The starting design is a 65-residue minibinder whose two helices lie against a P27 family phage terminase small subunit from Enterococcus cecorum.

Starting binder: MSDEDDELFLRLIQKMLEAYDFLTKAIDAFDDGDEEEYEEYLKKAIEYAEEVMELMEELLRRRKS

Target: MAKDVLNEKTILDQTRMIMKNKNTYDSSYNRILKLYATTLHQFLLLNKQWQDSGYQTYITTDNGGIKKNPLLEQLNVLRKDVITLSDRLMLNPKTAKEVAKIEPPPKKSVFANLLADDTDD

The binder's first helix lays F9, I13, M16, L17, Y20 and L23 along a largely hydrophobic face of the target's helices. Its second helix runs from the target's Y55 loop to the N-terminal stretch around D4, V5 and L6. Every structure and outcome here is a prediction, with no binding measurements behind it.

The first mutant is M56N, on the second helix, where methionine rests against the target's V5, L6 and L44. It scores above the start and becomes the running best. Asparagine stays against V5 and hydrogen bonds to the backbone of D4 and L6. A loop leaves backbone groups available for pairing, which probably suits a small amide better than a greasy chain.

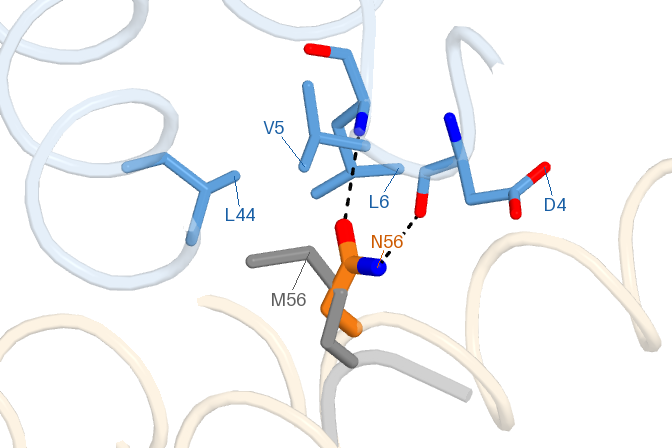
M56N beside target D4, V5, L6 and L44, with the old side chain gray, the new one orange and the target's residues blue. Only one of the repeated predictions is pictured each time, with dashes for its possible hydrogen bonds; the text counts only contacts that most of the models share.

Next come D3E, D31E, E50M and V52I together. On the target, D3 grazes N21, D31 hydrogen bonds to Y58, E50 bonds to Q51 and Y55, and V52 touches N47. The mutant scores about level with the running best and is set aside. The binder shifts, those hydrogen bonds disappear, and E31 nears the like charge of target E73. New hydrophobic contacts, including I52 against target F43, may offset the losses.

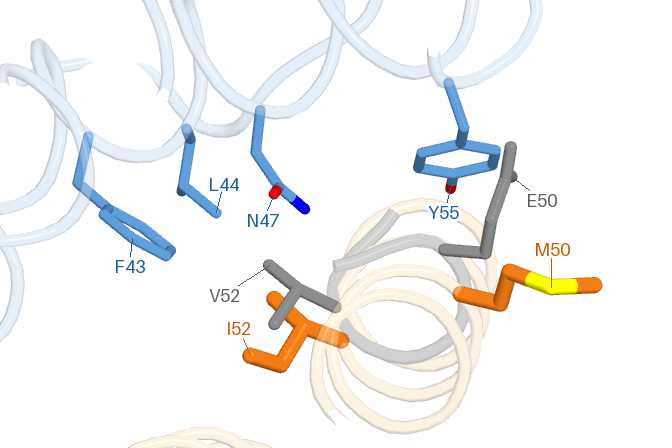
E50M and V52I near target F43, L44, N47 and Y55, with the old binder laid onto the new pose.

Another mutant combines D5T, L12R, Y20W and L60N. Binder D5 skims target Q14, L12 meets L44, and L60 covers D4, V5 and L6, while Y20 nestles among F43, W50 and L75 and hydrogen bonds to N47. By the model, this mutant is far less likely to bind. The pose moves, tryptophan trades target N47 and W50 for L72 and R79, and N60 retains only L6. Both the lost tyrosine bond and the polar replacements for leucine could contribute.

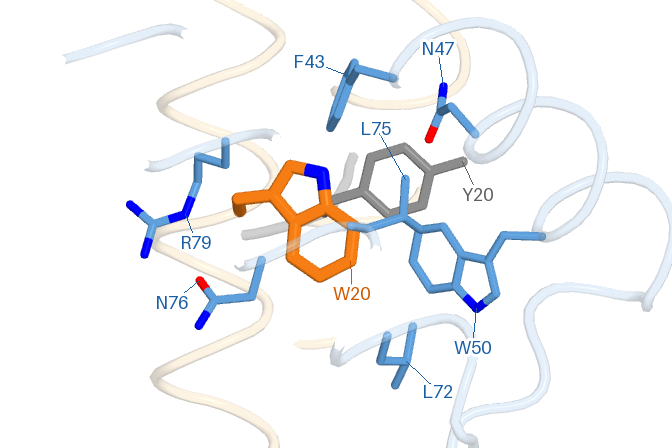
Y20W among target F43, N47, W50, L72, L75 and R79.

L10V, Q14R, F30Y and N56S follow. Binder L10 contacts target I18, binder Q14 brushes P93, F30 leans on Y58, and N56 holds the N-terminal backbone. The set scores below the running best. Y30 still meets Y58, but valine hardly reaches I18, and serine bonds to L6 without D4. Shorter reach is a plausible cause, though no swap is tested alone.

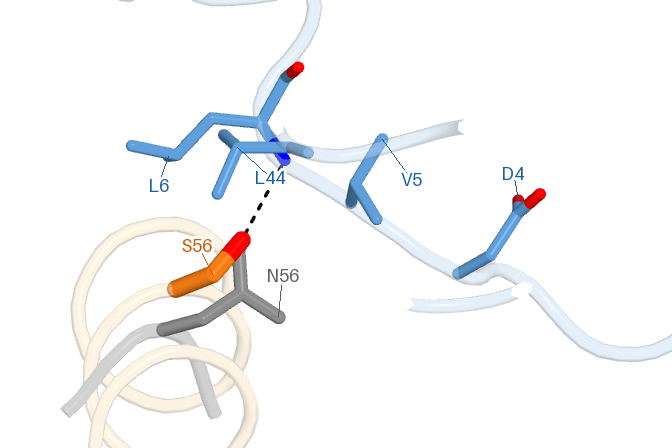
N56S beside target D4, V5, L6 and L44.

T24E changes a first-helix threonine that only just reaches the target's N76 and R79. It is predicted to strengthen binding and joins M56N in the running best. Glutamate forms a salt bridge with R79, as does the binder's nearby D21. Pairing acids with this arginine appears to outweigh the loss of binder D31's hydrogen bond to Y58.

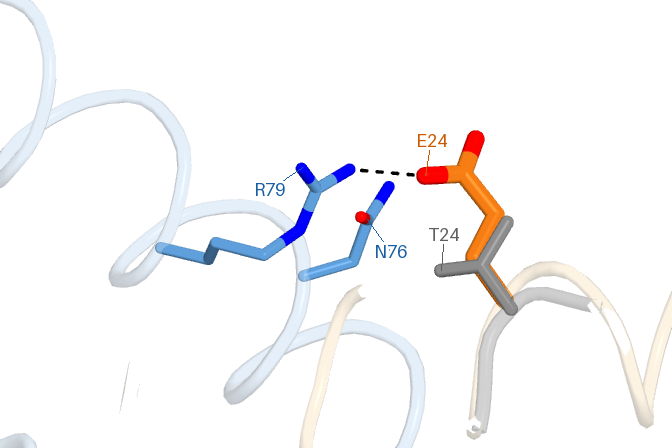
T24E beside target N76 and R79.

L60M replaces the leucine lying over the target's D4, V5 and L6. Predicted binding is essentially unchanged, so leucine stays. Methionine touches the same residues, as might be expected of a similarly sized hydrophobic side chain.

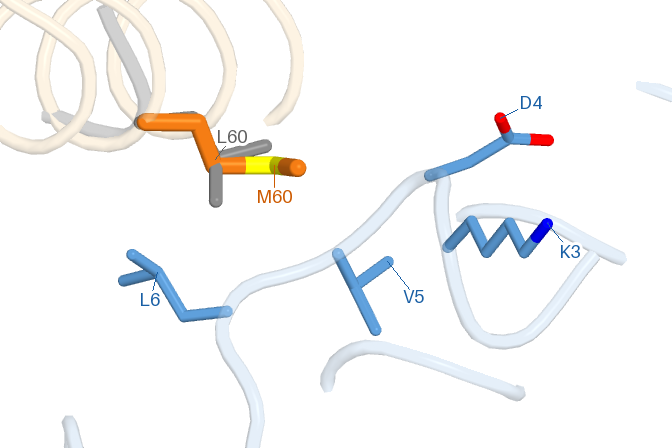
L60M beside target K3, D4, V5 and L6.

A49S adds a hydroxyl midway along the second helix, where alanine sits against target W50 and makes a backbone hydrogen bond with N47. It scores far below the running best. Serine keeps W50 and adds hydrogen bonds to target N47 and Q51, while binder V52 loses N47. These contacts do not readily explain so large a drop.

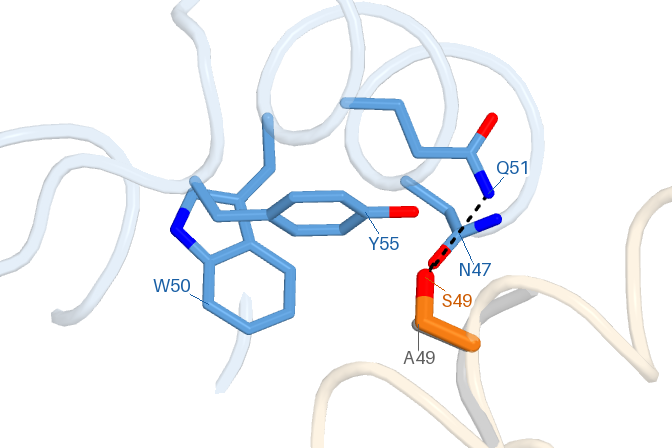
A49S among target N47, W50, Q51 and Y55.

I46Y, A49Q, E50S and N56I all fall on the second helix. Beforehand, I46 and E50 touch target Y55, A49 meets N47 and W50, and N56 bonds to the backbone of D4 and L6. The combination is predicted to weaken binding greatly. Y46 gains a bond to the Y55 backbone, but Q49 leaves W50 and S50 has no lasting contact. Isoleucine's side chain cannot make asparagine's hydrogen bonds, which is probably part of the cost.

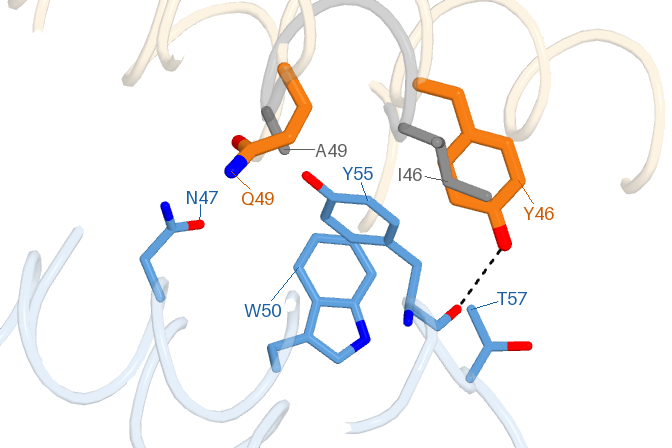
A49Q and I46Y near target N47, W50, Y55 and T57.

L60A trims the leucine covering the target's D4, V5 and L6. The model makes this mutant much less likely to bind. Alanine manages only a glancing contact with L6, suggesting that this loop needs a substantial side chain over it.

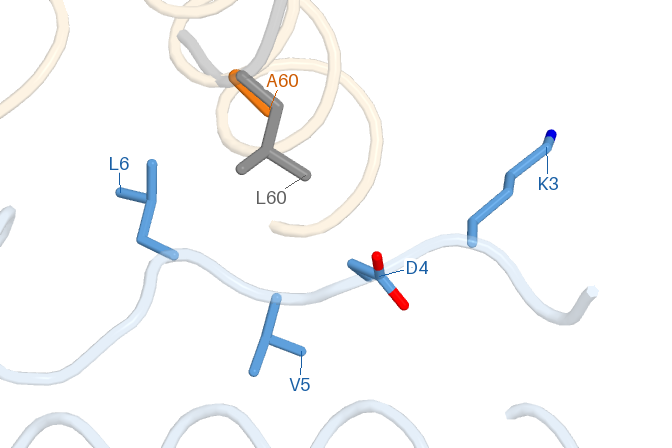
L60A beside target K3, D4, V5 and L6.

L23F enlarges a first-helix residue that rests on target W50. It scores far below the running best. Phenylalanine keeps W50 and also reaches L72 and R79, but along the helix, binder F9, M16 and L17 lose target L6, L44 and R79 respectively. The ring may act as a wedge, gaining local contact while unseating its neighbours.

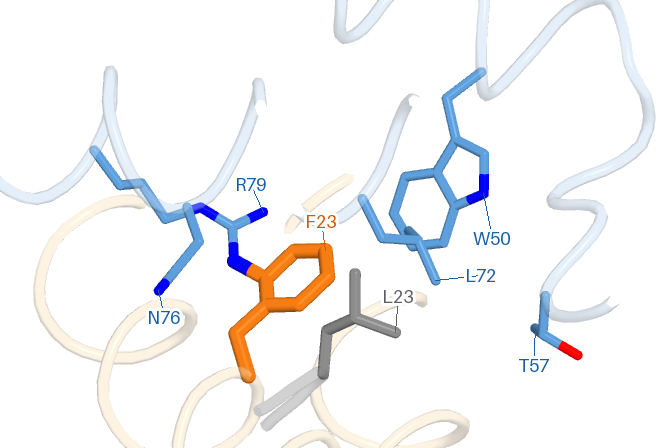
L23F among target W50, T57, L72, N76 and R79.

F9A, M16Y, L17M and V52E arrive together. F9 sits among the target's L6, I11, Q14, I18 and L40; M16 meets L40, F43 and L44; L17 meets R79, V82 and I83; and V52 touches N47. Binding is predicted to weaken sharply. The binder shifts, leaving A9 with only Q14, Y16 with L44 and M17 with V82, while E52 scarcely reaches N47. Emptying the phenylalanine's pocket is a likely contributor, although the swaps cannot be separated.

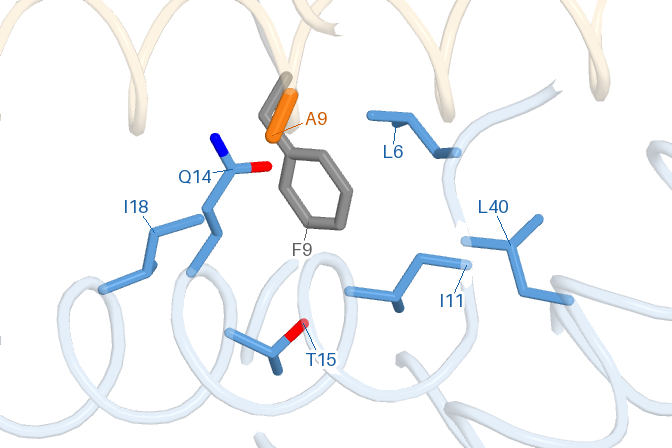
F9A among target L6, I11, Q14, T15, I18 and L40.

V52T puts a polar residue of similar shape in place of the valine against target N47. The mutant is less likely to bind, by the model. Threonine only brushes L44 and N47, perhaps because its hydroxyl gives up water without finding a good partner.

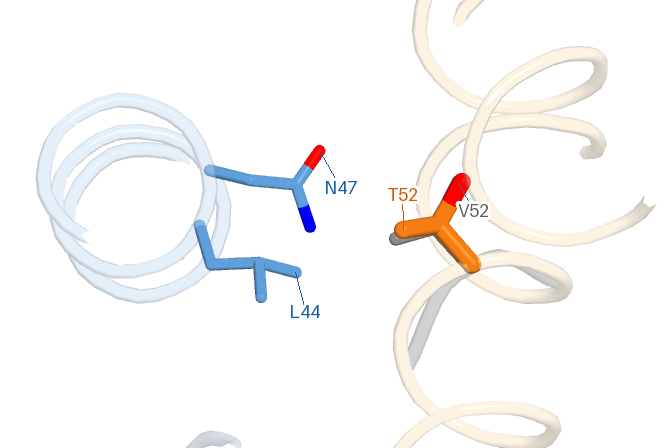
V52T beside target L44 and N47.

F30L changes the ring that leans on target Y58 at the end of the first helix. It scores about the same as the running best and is not kept. Leucine also contacts Y58, so an aromatic ring seems optional here.

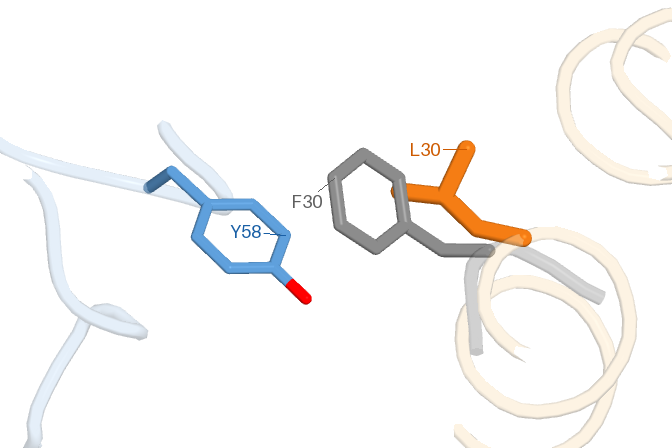
F30L beside target Y58.

The next mutant carries L12M, M16L, L17I and A49S. Binder L12 lightly touches target L6 and L44, M16 meets L40, F43 and L44, L17 meets R79, V82 and I83, and A49 sits by N47 and W50. It scores above the running best, and all four swaps are carried forward. M12 now settles against L6 and L44, L16 contacts F43, L44 and N47, I17 keeps V82 and I83, and S49 adds a hydrogen bond to N47. Binder E24 exchanges its salt bridge for contact with N76, and D31 regains Y58. Since A49S alone scores far lower, the refitted first helix may either compensate for serine or make room for it.

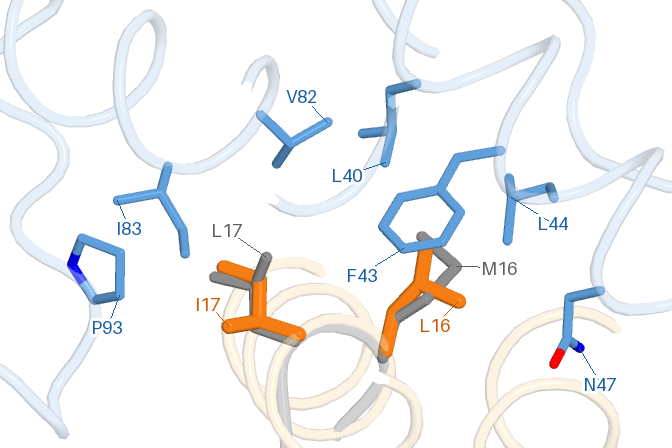
M16L and L17I among target L40, F43, L44, N47, V82 and I83.

M1L, E18A, Y38A and E50Y alter more peripheral positions. M1 grazes target M17, E18 has no consistent partner, Y38 hydrogen bonds to T57, and E50 now only skims Q51 and Y55. Predicted binding holds steady, and the running best stands. L1, A18 and A38 make no lasting contact, and Y50 remains marginal. The T57 bond may be dispensable, or balanced by the return of E24's salt bridge and a new bond from S49 to target Y55.

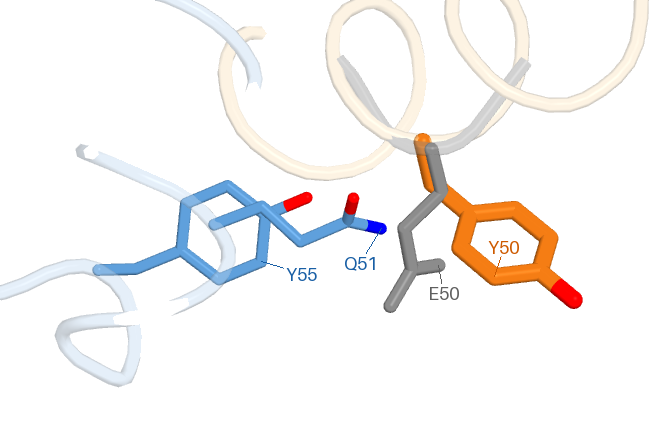
E50Y beside target Q51 and Y55.

L60M is tried again in this background, where leucine contacts target D4 and L6. The mutant is about as likely to bind, by the model, and is not adopted. Methionine keeps both and adds V5, so leucine apparently provides enough cover already.

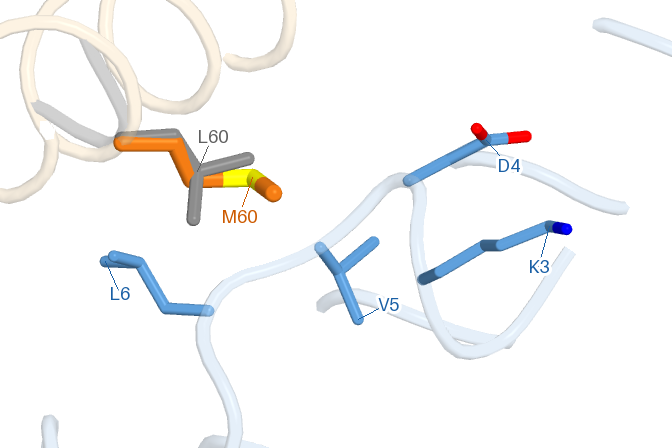
L60M with target K3, D4, V5 and L6.

The best design overall carries L12M, M16L, L17I, T24E, A49S and M56N. It scores far above the start, and its interface is predicted with confidence.

Final binder: MSDEDDELFLRMIQKLIEAYDFLEKAIDAFDDGDEEEYEEYLKKAIEYSEEVMELNEELLRRRKS

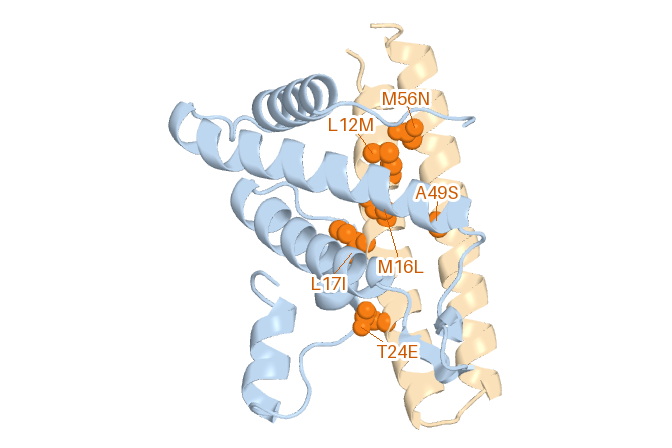
The whole final complex, with the target pale blue, the binder pale orange and side chains that differ from the start as orange spheres.

Against this target, the predictions favor a closely fitted hydrophobic stripe on the binder's first helix: phenylalanine at 9, aliphatic or methionine side chains at 12, 13, 16 and 17, tyrosine at 20 bonding to target N47, and leucine at 23 against W50. The cases for F9 and Y20 rest on their contacts and on combined swaps. Beside the stripe, acids at 21 and 24 suit the area around target R79.

On the second helix, the predictions favor asparagine at 56 to pair with the target's N-terminal backbone, leucine or methionine at 60 to cover that loop, and a nonpolar residue such as valine at 52. They argue against enlarging 23 to phenylalanine, shrinking 60 to alanine, making 52 polar, or placing serine at 49 without the accompanying swaps at 12, 16 and 17.